Refining a nanobody against a Moraxellaceae zinc-finger protein

The surface this nanobody covered was largely helical, with exposed leucine, isoleucine and phenylalanine side chains set among charged and polar ones. It belongs to a zinc-finger domain-containing protein from Moraxellaceae.

Target sequence: MPLKKIPRHLATHLTLSCEQATKNISMSHEVTLPKSTQLRLKLHRMLCKECEQFYQNDKELSRIIDAHKQQ

Starting nanobody: QVQLVESGGGLVQAGGSLRLSCAASGYTSSIVYYGWYRQAPGKERELVAGIRTIGGRIYYADSVKGRFTISRDNAKNTVYLQMNSLKPEDTAVYYCAAITYDDGLREYWGQGTQVTVSS

Computed backbone of the complex, before any changes:
């Protein structure tokens, strides 16, 4: 089965580096990201397994740190 | 896997300064968070300051804001707590903790270093 060509709007998200994605994930715990950035980040996470894994681990890390603040 | 060694504790007069160090060794590339915690006699352990290794987000407890500074030396796998304007209520055992990501999140703790602030 031939690989599908990446649509233009997904290719635009490819300019969002993994470094930028992980920084935005970390920042989202303290500020609301612009909606365009939120969409771009969701699309990047769908295409990049490493960044999705970071997103899930960052959520768990944030829960642990928040629990420590309440002790 | 990861070992943490605190140093720099001691006896200091109120108003003085100390700098704590936490040297990490072992599989340090997986560390995603460092935290400084303290436990005074008869009290619960509390988070004093924390830093995420990705993005560099820093947290301070309200009781230490403006007086304590957390920082990292990436090359040495070391995190610091600069403690200025020390008060007797800062007297506690200070612990370094790290959280690693490697097929899940794991917590590691140092043995602690005593800080005593005399009036």

All structures and binding outcomes here were computed, and none was measured. Numbering runs sequentially along each chain and follows no antibody scheme. Each round mutated the best design so far, called the parent.

1. I99L/Y101F changed two CDR3 residues. Ile99 had rested on target Leu61, and Tyr101 had hydrogen-bonded to target Gln53 and Asn57. The variant was predicted to perform far worse than the parent, and no reliable pose emerged. Losing the hydroxyl or shifting the branch point at 99 could have hurt, but the two effects could not be separated.

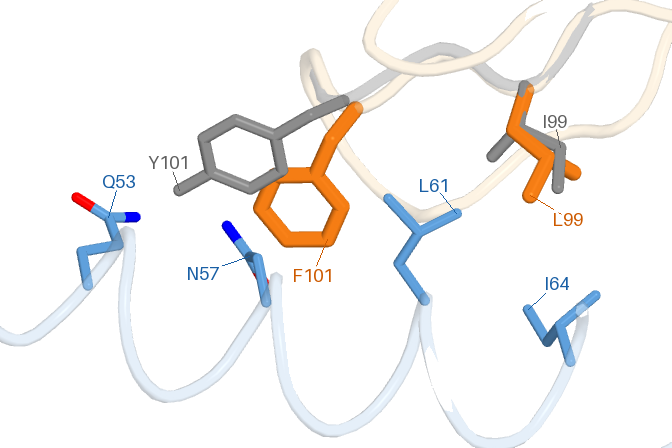
I99L/Y101F laid onto the parent's pose, with old side chains gray, new ones orange, and target Gln53, Asn57, Leu61 and Ile64 blue. Each close-up shows one of several predicted models, with close polar atoms joined by dashes; the text counts only contacts that most of the models share.

2. R52T/Y101P replaced Tyr101 along with CDR2's Arg52, which had formed a salt bridge to target Asp58 and a hydrogen bond to target Ser62. Modelled binding worsened sharply, leaving the nanobody's position uncertain. Threonine lacks arginine's reach and charge, and proline may also have distorted CDR3.

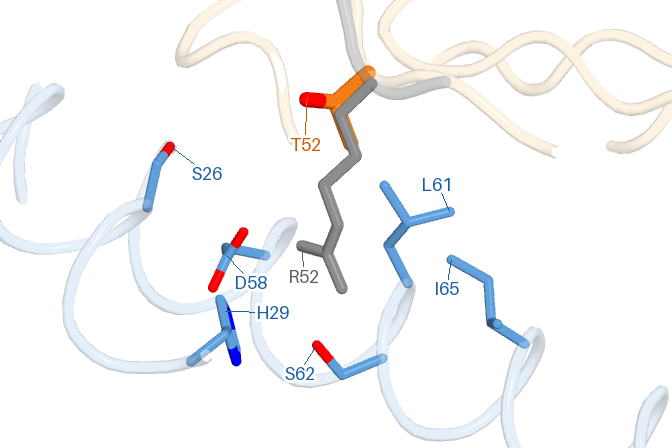
R52T near target Asp58, Leu61 and Ser62.

3. V32I/R52I put isoleucine in place of both Arg52 and CDR1's Val32, which had touched target Leu61. This was likely a far poorer binder than the parent. It could not be placed with confidence, plausibly because a hydrocarbon at 52 offered target Asp58 and Ser62 no polar partner.

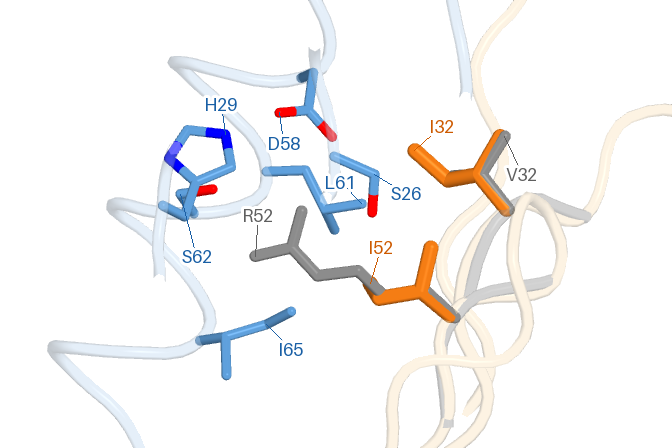
V32I/R52I overlaid on the parent's pose beside target Asp58, Leu61 and Ser62.

4. Y33A/L105H altered CDR1's Tyr33, which had lain against target Leu61 and Ile65, and CDR3's Leu105, which had met target Glu60, Leu61 and Ile64. The variant performed far worse in the prediction and had no dependable pose. Removing a ring and adding a polar side chain probably left that hydrophobic patch poorly covered.

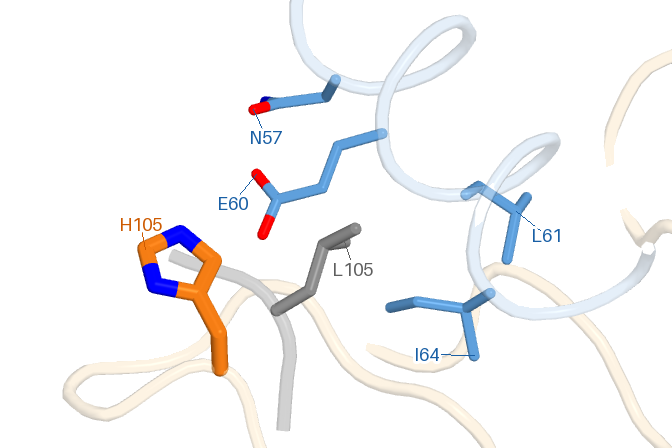
L105H laid onto the parent's pose near target Glu60, Leu61 and Ile64.

5. R52I/G55D removed the arginine paired with target Asp58 and added an acid at CDR2's Gly55, which had made no steady contact. Predicted binding fell steeply, and the geometry was unresolved. The missing arginine was again a likely cause, though the new negative charge may have contributed.

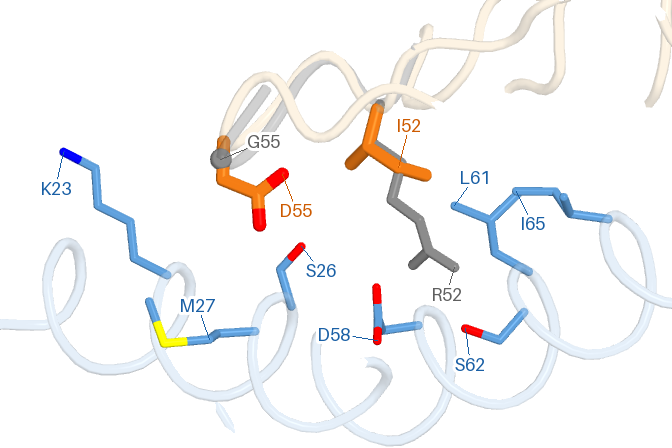
R52I/G55D overlaid on the parent's pose, with target Lys23, Met27, Asp58 and Ser62.

6. Y59H/Y101G/L105F changed CDR2's Tyr59, which had leaned on target Lys69, plus the hydrogen-bonding Tyr101 and the hydrophobic contact Leu105. The result was likely on par with the parent, which was kept. His59 still met Lys69, Gly101 made no steady contact, and Phe105 added target Asn57 to leucine's partners. Binder Glu107 gained a hydrogen bond to target His68, while binder Leu47 lost touch with it. Tyr101 thus seemed dispensable here, perhaps because the new contacts compensated.

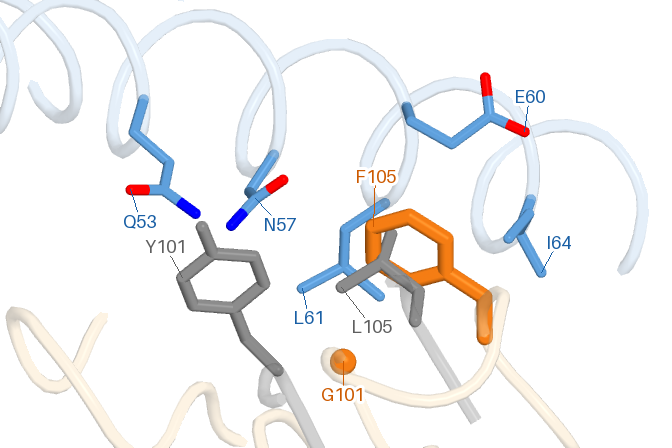
Y101G/L105F beside target Gln53, Asn57, Glu60, Leu61 and Ile64.

7. R52F/I54S exchanged Arg52, the partner of target Asp58, and its CDR2 neighbor Ile54, which had packed against target Phe54. The variant was computed to perform far worse than the parent, with no trustworthy pose. It probably gave up both a salt bridge and a hydrophobic contact.

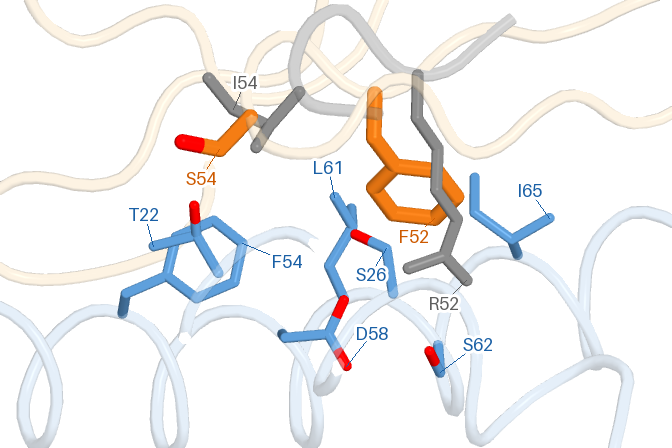
R52F/I54S near target Phe54, Asp58 and Ser62.

8. Y59T/Y101H replaced the tyrosine on target Lys69 and the one bonded to target Gln53 and Asn57. This pair worsened predicted binding, and its placement was uncertain. Since round 6 had tolerated glycine at 101 while keeping a ring at 59, losing that ring was a reasonable but unproven suspect.

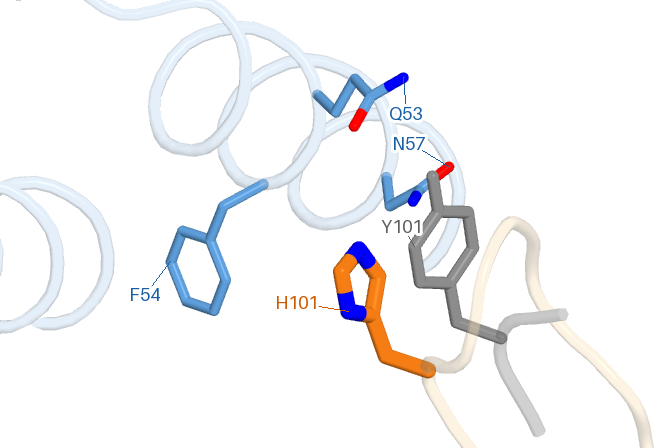
Y101H beside target Gln53, Phe54 and Asn57.

9. Y33T/R57I changed the ring on target Leu61 and Ile65, together with CDR2's Arg57, which had formed a salt bridge to target Glu30. It was likely a much poorer binder than the parent, and no clear pose emerged. Threonine may have been too small for the patch, and isoleucine could not pair with the acid.

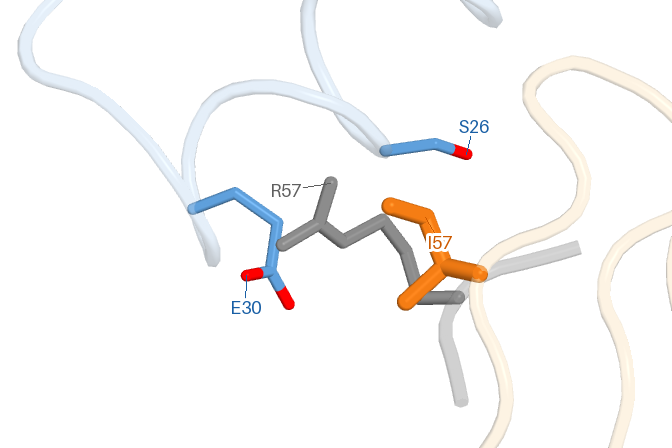
R57I near target Ser26 and Glu30.

10. R52F/L105I/E107R removed the salt-bridging Arg52, reshaped Leu105 on the hydrophobic patch, and reversed the charge of CDR3's Glu107, which had only grazed target Ile64 and His68. The variant was predicted to perform far worse and could not be placed reliably. That fitted the earlier losses of Arg52 without clearing the other mutations.

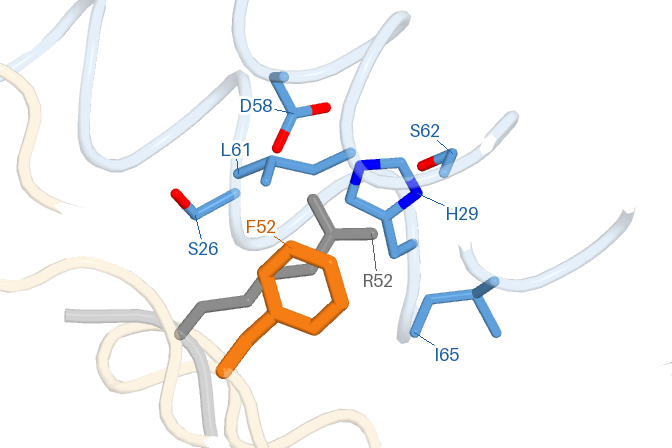
R52F among target His29, Asp58, Leu61 and Ser62.

11. V32T/Y33F/L105M changed three residues that had all touched target Leu61. Together they left modelled binding about the same, so the parent stayed. Thr32 and Phe33 kept their predecessors' contacts, and Met105 held target Glu60, Leu61 and Ile64 while reaching Asn57. The ring at 33 apparently mattered more than its hydroxyl.

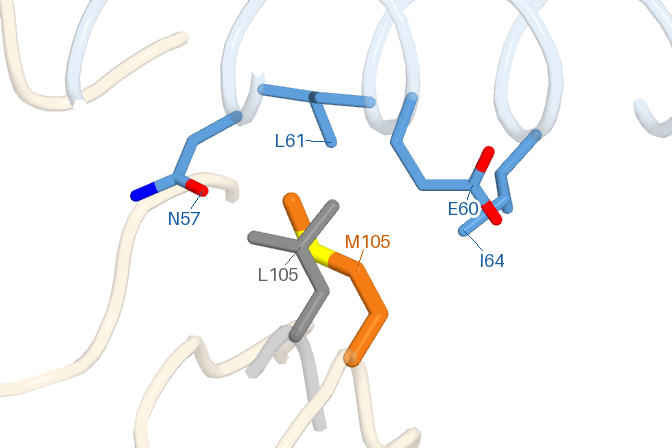
L105M beside target Asn57, Glu60, Leu61 and Ile64.

12. V32A/Y101R shortened the valine on target Leu61 and replaced the tyrosine bonded to target Gln53 and Asn57. This was likely a better binder, and it became the parent. Ala32 only brushed Leu61, while Arg101 lay against target Phe54 and Asn57 and hydrogen-bonded to the latter. Binder Glu107 gained a hydrogen bond to target His68, and binder Arg57 lost its salt bridge. Arginine's long stem and charged tip may have suited a spot near both Phe54 and the acidic Asp58, although neither mutation was tested alone.

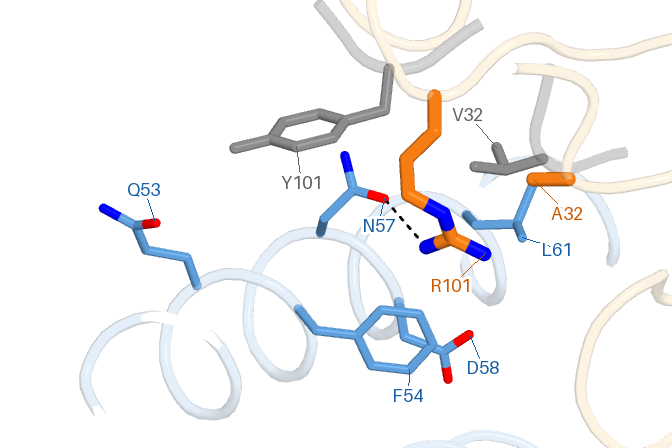
V32A/Y101R near target Phe54, Asn57, Asp58 and Leu61.

13. Y33Q/R57K altered Tyr33, now resting on target Ile65, and Arg57, now against target His29 and Glu30. The variant performed far worse than the new parent in the prediction, with no convincing pose. Lysine preserved the charge, so the lost ring seemed the likelier cause.

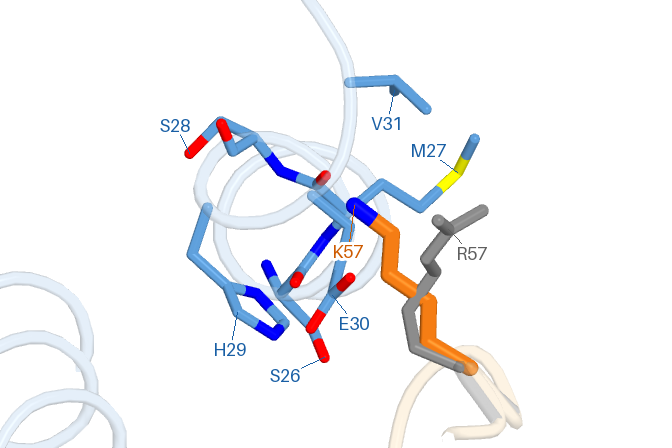
R57K laid onto the parent's pose beside target His29 and Glu30.

14. R52T/R101Q removed two arginines. Arg52 had engaged target His29, Asp58 and Ser62, and Arg101 had met target Phe54 and Asn57. Computed binding worsened greatly, and the pose was uncertain. Taking both positive charges from the neighborhood of Asp58 was a plausible reason.

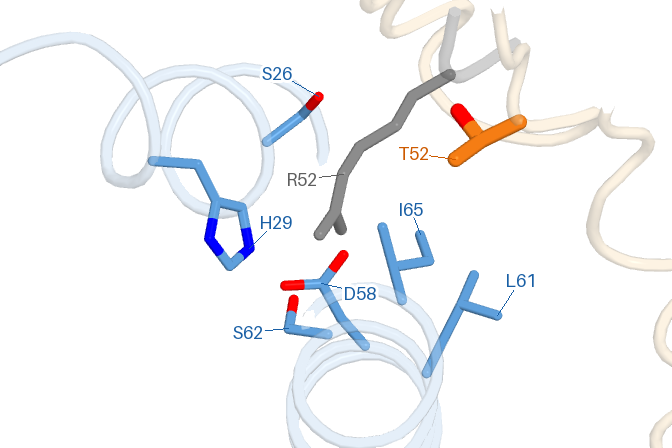
R52T near target His29, Asp58 and Ser62.

15. Y33E/I54T/Y59F changed the tyrosines on target Ile65 and Lys69, plus Ile54, which had touched target Lys23 and Phe54 and made a backbone hydrogen bond to Ser26. It was likely a far poorer binder and lacked a reliable pose. An acid facing Ile65 was probably costly, though the more polar residue at 54 could also have hurt.

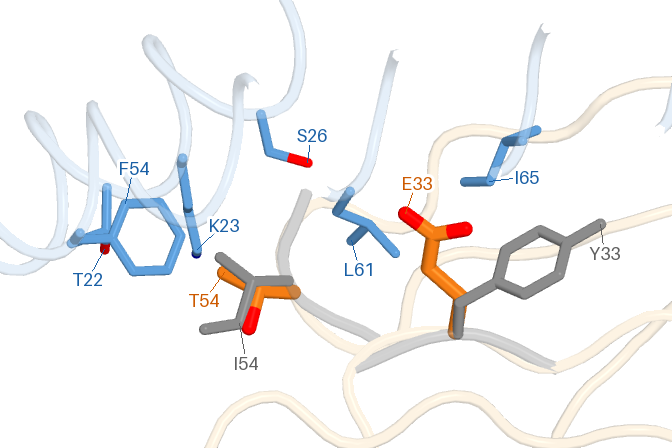
Y33E/I54T overlaid on the parent's pose, with target Lys23, Phe54 and Ile65.

16. I54V/I99W trimmed the isoleucine on target Lys23 and Phe54 and enlarged the one on target Leu61. The variant was predicted to perform on par with the parent and was not carried forward. Val54 kept its predecessor's contacts and also packed against target Ser26. Trp99 spanned target Leu61, Ile64 and His68, but binder Arg101 lost Asn57 and binder Leu105 lost Ile64, so gains and losses may have cancelled.

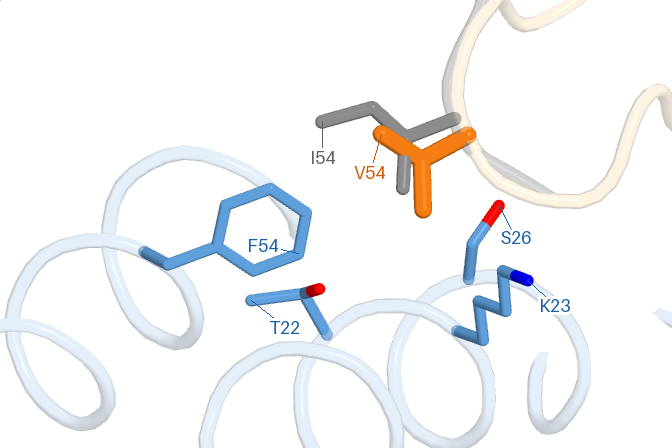
I54V beside target Thr22, Lys23, Ser26 and Phe54.

17. Y33W/R57F enlarged the ring on target Ile65 and replaced the arginine against target His29 and Glu30. The pair improved predicted binding and was carried forward. Trp33 stayed on Ile65, and Phe57 lay against Glu30. Binder Arg52 gained a salt bridge to Glu30, and binder Leu47 reached target Lys69. The larger ring may have covered Ile65 better, or removing Arg57 may have left Glu30 free for Arg52.

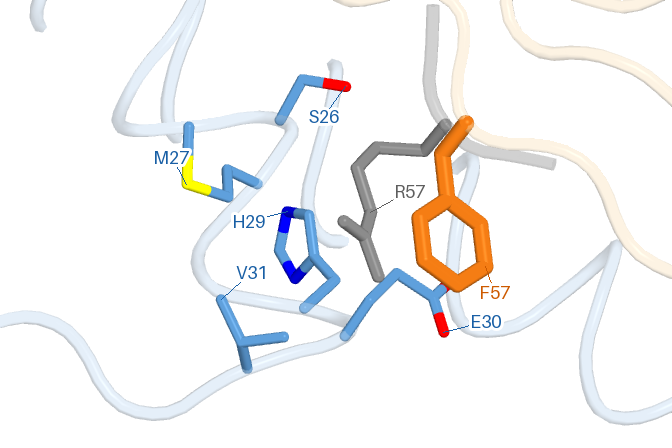
R57F near target Met27, His29 and Glu30.

18. G55I/G56D/Y59W replaced two CDR2 glycines with no steady target contact and the tyrosine on target Lys69. This was likely a better binder than the parent, and all three mutations were kept. Ile55 settled against target Lys23, Ser26 and Met27, Trp59 stayed on Lys69, and Asp56 found no steady partner. Binder Arg52 added packing against target Glu30, while binder Ile54 lost its contact with target Thr22 and its backbone bond to Ser26. The new nonpolar surface at 55 plausibly helped, but the contacts explained no role for Asp56.

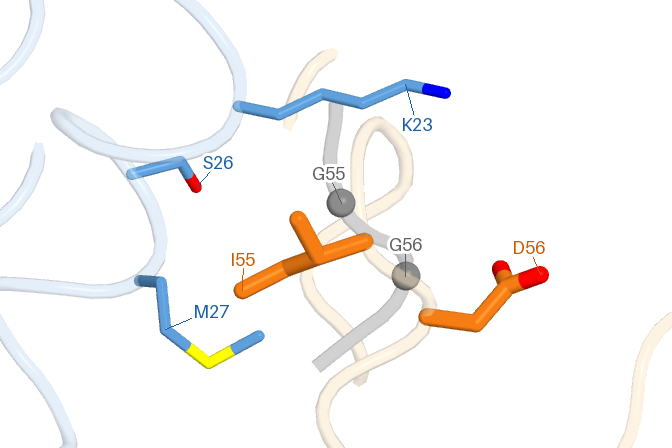
G55I/G56D beside target Lys23, Ser26 and Met27.

The best design came from round 18 and carried V32A/Y33W/G55I/G56D/R57F/Y59W/Y101R. It was predicted to bind far better than the starting nanobody, with moderate confidence in the modelled interface.

Final nanobody: QVQLVESGGGLVQAGGSLRLSCAASGYTSSIAWYGWYRQAPGKERELVAGIRTIIDFIWYADSVKGRFTISRDNAKNTVYLQMNSLKPEDTAVYYCAAITRDDGLREYWGQGTQVTVSS

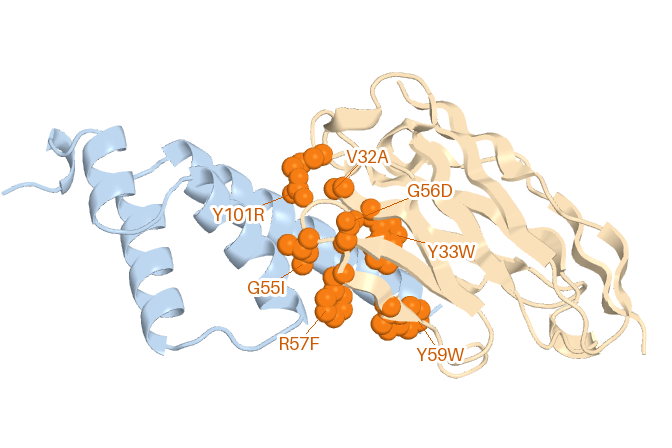
The final complex, with the target pale blue, the binder pale orange, and side chains that differ from the start as orange spheres.

For this target, the predictions most consistently favored arginine at binder position 52 and an aromatic ring at 33. Arg52 ended up bridging target Glu30 and Asp58 while hydrogen-bonding to Ser62, and tyrosine, phenylalanine or tryptophan at 33 covered target Ile65. Hydrophobic side chains at binder 99 and 105 covered the adjoining target Leu61 and Ile64.

Around that center, the favored design had aliphatic residues at 54 and 55 facing target Phe54, Lys23 and Met27, and rings at 57 and 59 against target Glu30 and Lys69. Its Arg101 hydrogen-bonded to target Asn57 and formed a salt bridge with Asp58. Binder Glu107 and the framework residues Tyr37 and Leu47 held target His68.

The predictions argued against replacing Arg52 or putting a small, polar or acidic residue in place of the ring at 33. They gave weaker grounds for avoiding polar residues at 54 and the loss of the ring at 59. Because every round combined mutations, each of these preferences remains an inference.